# Tuning a helical minibinder against a DUF4440 protein

The target is a DUF4440 domain-containing protein from an unclassified Geomicrobium, possibly one domain of it: MEEVWQAVEAFRKDMNSGDVERINAWVSDAFVGYFGYYDDVAYRIYNGEEYRSDNIQTFQSYEGKRVEFRYTDLKTSLRKPDELILTATIDFHLDSQLLTTVLAVEVFKKEQAGWMLYRQHMEHFA

The starting binder has 66 residues: MMTEEEQLELLYQLLESPEHPDEEIEIPGTGRTMTGREAVRLFREAYRQAPSREAILEAFERAVRA

Structure prediction before any mutation:
């Protein structure tokens, strides 16, 4: 198993743990997220600090419930030795109830501390 | 018809386009160039019409080649 693939699996496990401190530790200081839920034309753009803050609020609302992000139709490419791009359909379940499904693009970049979540793009399916 | 690698490269370019919306990018596998702003607009229009990643990318490619 390639080192980057192990990192992606570890990230997905941390996401499913619901532990926001572990989740936020993946977030690169250079992170940018692009979210298409809110506007027909433009993405809402979050930097790493805004993303970490939003995660704190979001995962507090999940406290006491089982969190599951199921990646399906996963495709990956090492576009550079230090950059992995992946795309997937992600089904989000809370206490076994499917709440939303998104099209995701995630970029991981090898930084001094290890592989970090560098970019994220999300669109929900209607 | 884009390859899987071309599709992933396109998705990466679209992620970067909001930072440089007026810079031209080359759409993989099409021979076309356009600004990042126009590429995102076409992608979002294709996204609204299609029920899957594959269908979105096909519709986007048709729009770019038109």
């Amino acid at each position: 198993m390639e080192e980057v693939w192990q990192a992606v699996e570890a990230f997905r496990k941390d996401m499913n743990s619901g532990d926001v401190e572990r989740i936020n530790a993946w977030v690169s200081d250079a992170f940018v997220g692009y979210f298409g839920y809110y506007d027909d034309v433009a993405y809402r753009i979050y930097n790493g600090e805004e993303y970490r803050s939003d995660n704190i609020q979001t995962f507090q609302s999940y406290e006491g419930k089982r969190v599951e992000f199921r990646y399906t139709d996963l495709k990956t490419s090492l576009r550079k030795p230090d950059e992995l791009i992946l795309t997937a359909t992600i089904d989000f379940h809370l206490d076994s109830q499917l709440l939303t499904t998104v099209l995701a693009v995630e970029v991981f970049k090898k930084e001094q501390a290890g592989w970090m979540l560098y970019r994220q793009h999300m669109e929900h399916f209607a | 018809m884009m390859t899987e690698e071309e599709q992933l490269e396109l998705l990466y370019q679209l992620l970067e386009s909001p930072e440089h919306p007026d810079e031209e990018i080359e759409i993989p596998g099409t021979g076309r160039t356009m600004t990042g702003r126009e590429a995102v607009r076409l992608f979002r229009e294709a996204y609204r019409q299609a029920p899957s990643r594959e269908a979105i990318l096909e519709a986007f490619e048709r729009a770019v080649r038109a």

The site is a face of the target's β-sheet and its adjoining loops. Hydrophobic I85, L103, V105 and V107 lie among charged D73, K75, R79, R119 and E123, with Y34 and Y43 to one side. All three binder helices make contact.

All structures and binding changes here are computational predictions, not observations. Each variant is compared with the baseline, the best design up to that point.

## 1. Positions 8 and 18

Helix 1 takes two substitutions: L to M at position 8, which packs on target S77 and T87, and P to L at position 18, which rests on target Y34.

The variant outperforms the start in silico and becomes the baseline. M8 lies against target K75, T76 and T87, while L18 adds target Y43 and H121. Broader packing probably helps, though either substitution could be responsible.

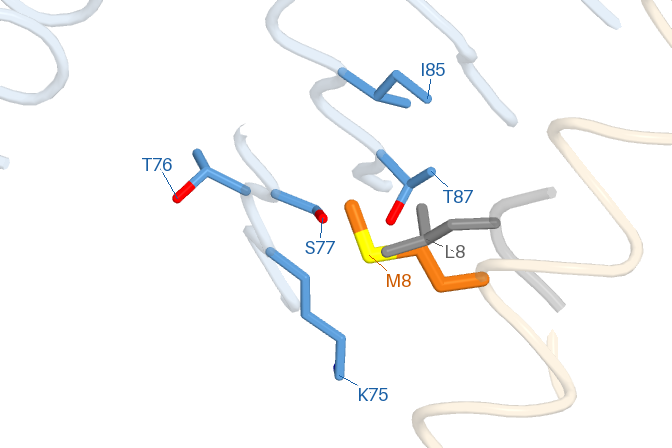
L to M at position 8 near target K75, T76 and T87, with the old side chain gray, the new one orange and target residues blue. Each close-up shows one of several predicted models, with close polar atoms joined by dashes; the text goes by what most predictions agree on, which may be fewer bonds.

## 2. Positions 9 and 19

E becomes D at positions 9 and 19 of helix 1. The glutamates form salt bridges with target R79 and R119, respectively, and E19 also packs on target Y34 and R119.

In silico the pair underperforms and is dropped. Both bridges survive and D19 hydrogen-bonds to target Y34, but its packing disappears, and binder E16 comes near the like-charged target E83. Charge alone seems insufficient.

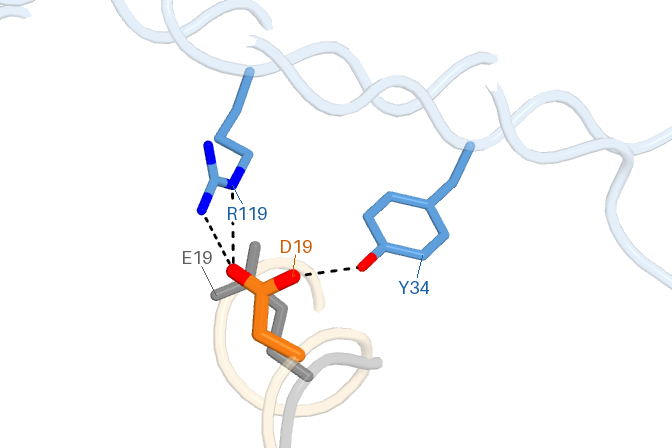
E to D at position 19, with target Y34 and R119.

## 3. Positions 8 and 12

Next come M to R at position 8, which contacts target K75, T76 and T87, and Y to D at position 12. Y12 covers target R79, I85 and V107 and hydrogen-bonds to E83.

This variant underperforms badly in silico, with no reliable docking, and is discarded. Arginine near target K75 and aspartate near E83 could each bring repulsion where there was packing.

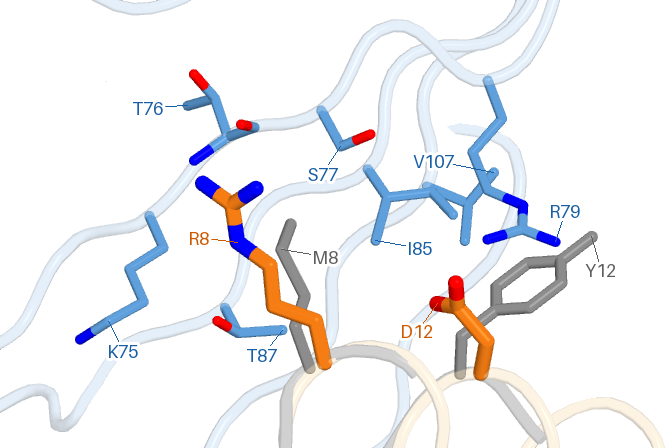
Y to D at position 12 and M to R at position 8, overlaid on the earlier pose near target K75, R79, I85 and T87.

## 4. Positions 11 and 18

L to K at position 11 alters a contact with target T87 and V105. L to F at position 18 alters one with target Y34, Y43 and H121.

The variant matches the baseline in silico and is not kept. Both residues retain their partners, lysine presumably using its aliphatic stem.

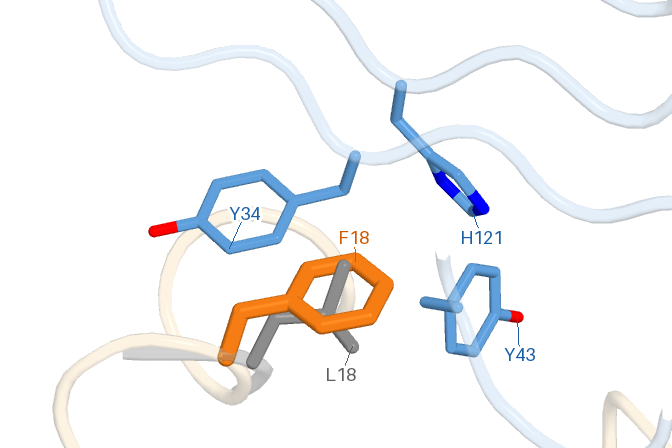
L to F at position 18, among target Y34, Y43 and H121.

## 5. Positions 18 and 43

L to Y at position 18, in that same aromatic cluster, accompanies F to I at position 43 in helix 2. Binder F43 packs on target L103 and E123.

The baseline stays, as this combination underperforms in silico. Y18 gains a hydrogen bond to target H121, but I43 has no persistent contact. Since position 18 appears to tolerate a ring, shortening residue 43 is the likelier cost, though the hydroxyl is not cleared.

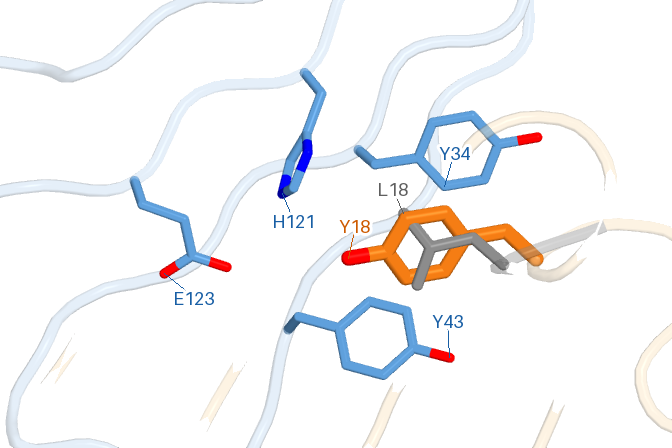
L to Y at position 18, with target Y34, Y43, H121 and E123.

## 6. Positions 12 and 48

Y to D at position 12, over target R79, I85 and V107, is now paired with R to V at position 48. That helix 2 arginine hydrogen-bonds to the backbone of target Y38.

The variant underperforms heavily in silico, cannot be placed with confidence and is rejected. Two such results with D12 suggest the tyrosine matters, although neither isolates it.

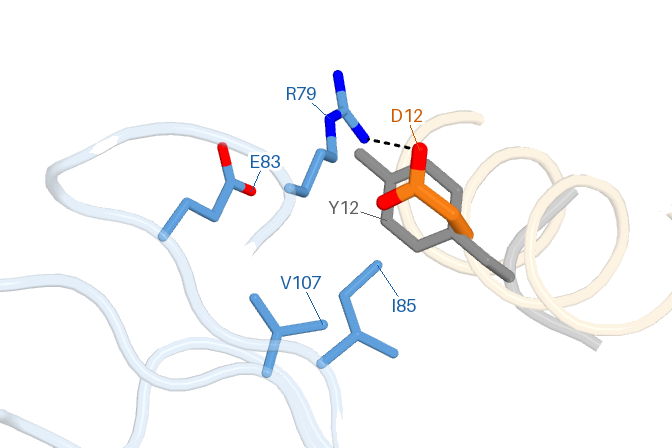
Y to D at position 12, with target R79, E83, I85 and V107.

## 7. Positions 15 and 53

The substitutions are L to I at position 15, against target Y34 and R119, and R to K at position 53 in helix 3. R53 hydrogen-bonds to target D73's backbone and packs on L103.

Together they outperform the baseline in silico and are carried forward. I15 packs on target V105, R119 and H121. K53 keeps arginine's contacts, adding a salt bridge to target D73 and a hydrogen bond to T87. Either improved fit could explain the gain.

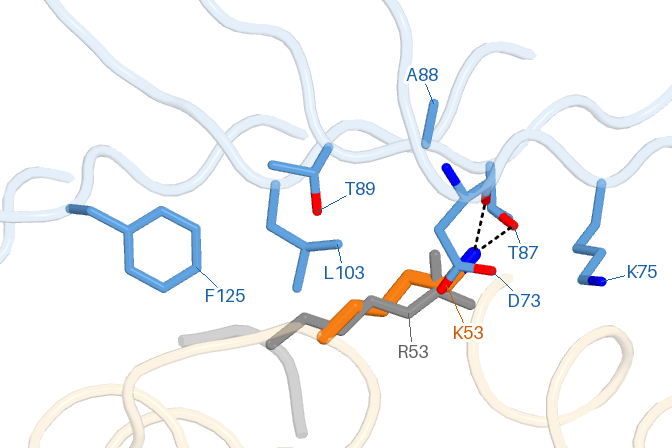
R to K at position 53, near target D73, T87 and L103.

## 8. Position 44

R to F at position 44 stands alone. This helix 2 arginine hydrogen-bonds to the backbone of target Y37, D40 and V41, packs on V41 and Y43, and pairs with E123.

Phenylalanine underperforms by a wide margin in silico, leaving no trustworthy pose, so arginine stays. The guanidinium probably anchors the target loop through polar bonds that a phenyl ring cannot supply.

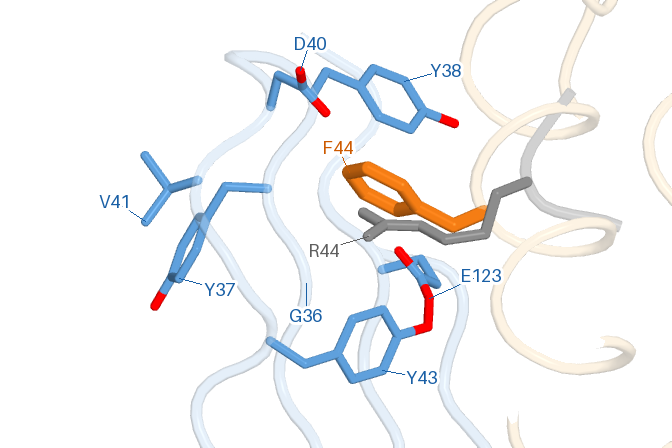
R to F at position 44, near target Y37, D40, V41 and E123.

## 9. Positions 15 and 43

I to V at position 15 trims a residue touching target V105, R119 and H121. F to L at position 43 trims one touching target H121 and E123.

In silico this underperforms sharply and is set aside. V15 loses target H121, and L43 only grazes it. Withdrawing from both sides probably leaves that histidine poorly packed.

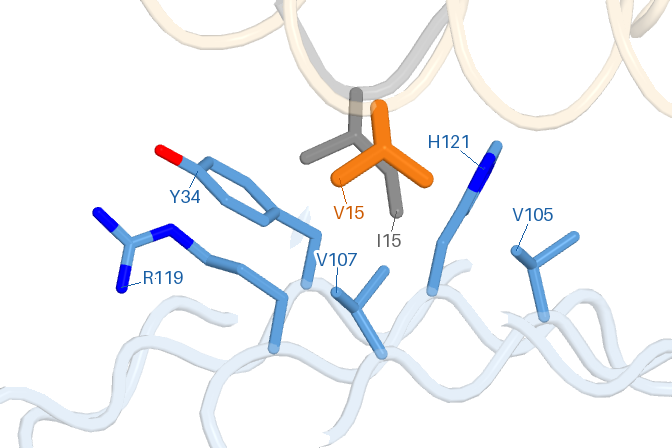
I to V at position 15, near target V105, R119 and H121.

## 10. Positions 19 and 53

E to M at position 19 comes with K to A at position 53. E19 hydrogen-bonds to target Y34 and bridges to R119, while K53 bonds to target D73 and T87.

The variant greatly underperforms in silico, and neither substitution is retained. M19 merely brushes its former partners, and A53 keeps only its packing on target L103. Removing two polar anchors is the likely cause, in unknown proportions.

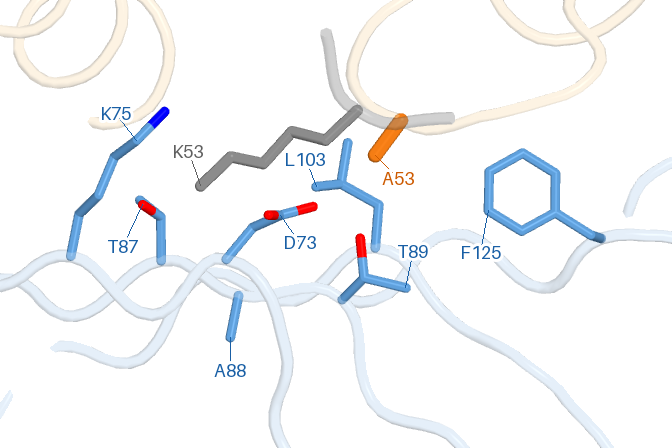
K to A at position 53, near target D73, T87 and L103.

## 11. Positions 11 and 47

L to Y at position 11, over target T87 and V105, joins Y to M at position 47. In helix 2, Y47 packs on target Y38 and E123 through F125, hydrogen-bonding to the H124 and F125 backbone.

A new baseline results, since the pair outperforms in silico. Y11 extends to target L103, and M47 packs on target L103, E123 and F125. Fuller burial of L103 may outweigh the lost hydrogen bonds.

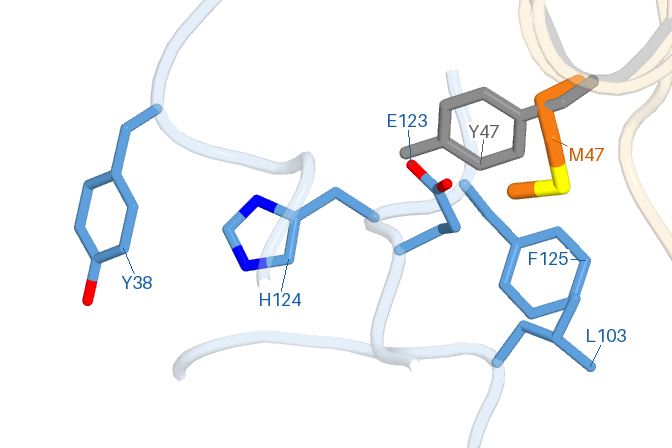
Y to M at position 47, near target L103, E123 and F125.

## 12. Positions 4 and 53

E to Q at position 4 changes a helix 1 residue lying against target K75. K to D at position 53 reverses the charge bonded to target D73 and T87.

This variant underperforms in silico and goes no further. Q4 packs as before, while D53 trades all of lysine's contacts for a salt bridge with target K75, apparently a poor exchange.

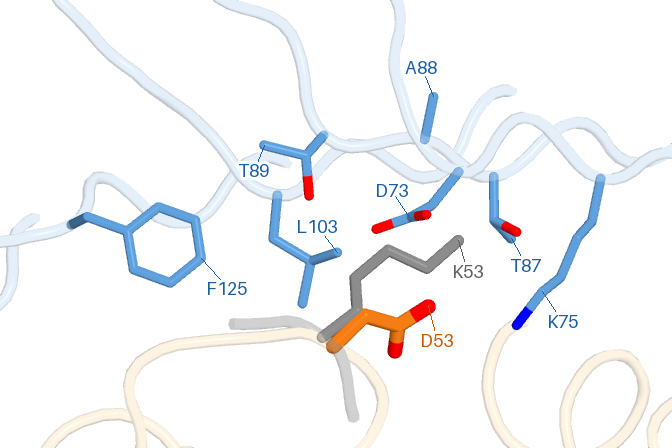
K to D at position 53, near target D73, K75 and T87.

## 13. Position 58

E to R at position 58 changes a helix 3 residue with no lasting target contact.

Performance in silico is essentially unchanged, and glutamate stays. Arginine makes no steady contact either, which likely explains the indifference to charge.

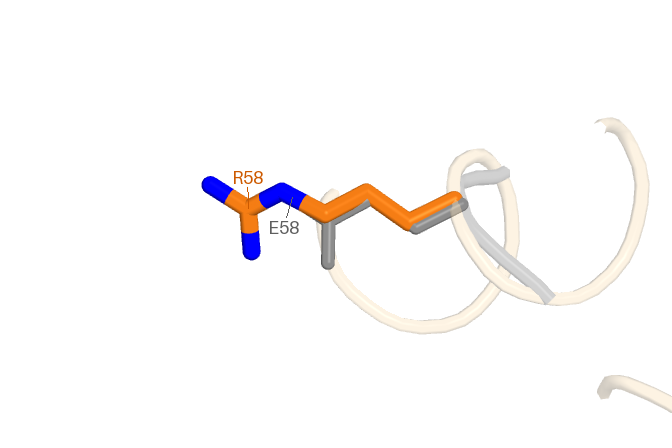
E to R at position 58, with no target residue close enough to show.

## 14. Position 16

E to L at position 16 replaces a helix 1 residue that has no stable partner in the baseline.

The two designs tie in silico, so the baseline holds. Leucine also finds no partner, and its hydrophobicity apparently adds nothing.

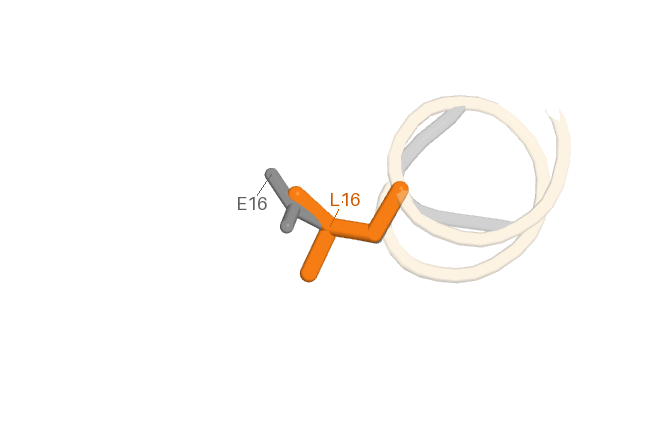
E to L at position 16, with no target residue near enough to draw.

## 15. Positions 19 and 48

E to M at position 19, bonded to target Y34 and R119, is combined with R to A at position 48, now only lightly touching target D40 and A126.

The variant underperforms severely in silico and is abandoned. M19 again makes only glancing contact, A48 makes no steady one, and binder Y12 loses its hold on target E83 and V107. With R48 so lightly engaged, losing E19 is the likelier cause.

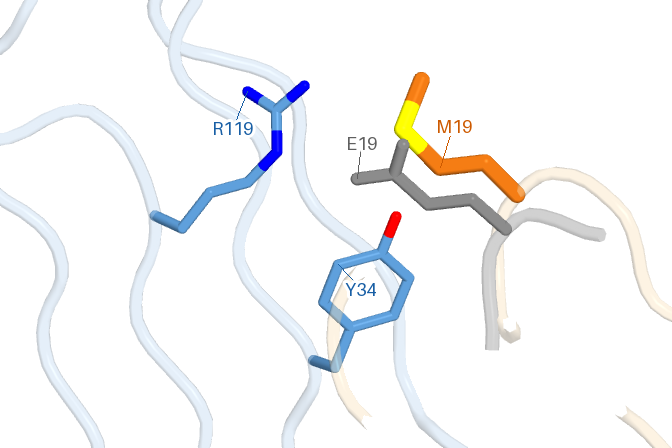
E to M at position 19, with target Y34 and R119.

## 16. Position 56

I to A at position 56 shortens a helix 3 side chain that packs on target F125.

Alanine outperforms isoleucine in silico and is kept. It has no steady contact itself, but binder M47 and A50 gain backbone hydrogen bonds with target A126. Less bulk probably lets the target's C-terminus settle against the binder.

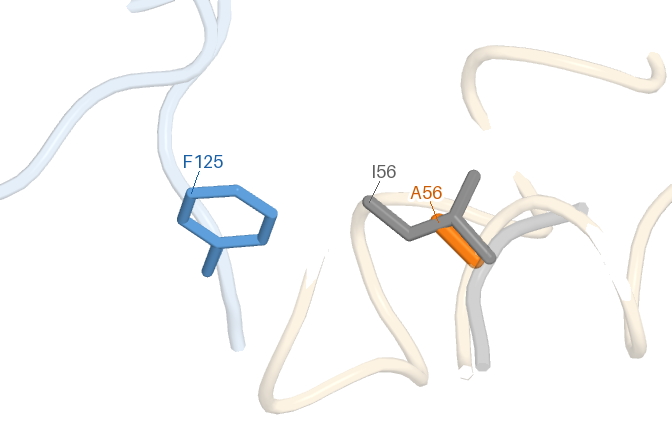
I to A at position 56, beside target F125.

## What the target wants

The best design, from variant 16, has a confidently modelled interface and far outperforms the start in silico: MMTEEEQMELYYQLIESLEHPDEEIEIPGTGRTMTGREAVRLFREAMRQAPSKEAALEAFERAVRA

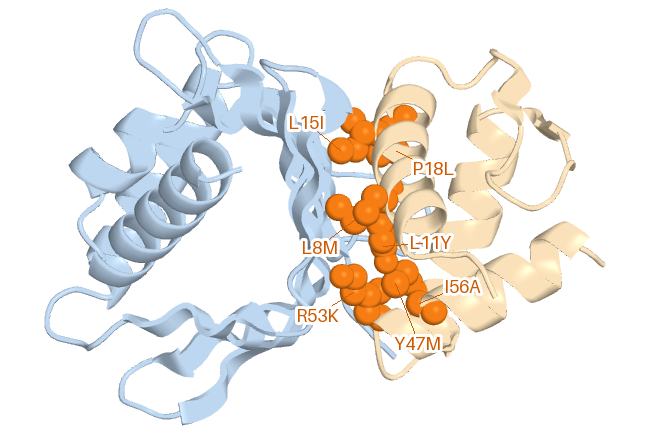
The final complex, with the target pale blue, the binder pale orange and side chains differing from the start as orange spheres.

The predictions favor hydrophobic coverage of the sheet by binder M8, Y11, Y12, I15, L18, F43 and M47, though these were only tested in pairs of substitutions. Positions 11 and 18 appear tolerant, whereas 12 and 43 seem to need their rings.

Around that core, they favor long, charged binder residues: R44 for the target loop backbone and E123, E19 for target Y34 and R119, and K53 for target D73 and T87. Position 56 does better small, apparently leaving room for the target's tail, while 16 and 58 look indifferent.

The computed results argue against replacing those charged anchors with hydrophobic residues, putting aspartate at 12 or 53, and shrinking the side chains that surround target H121.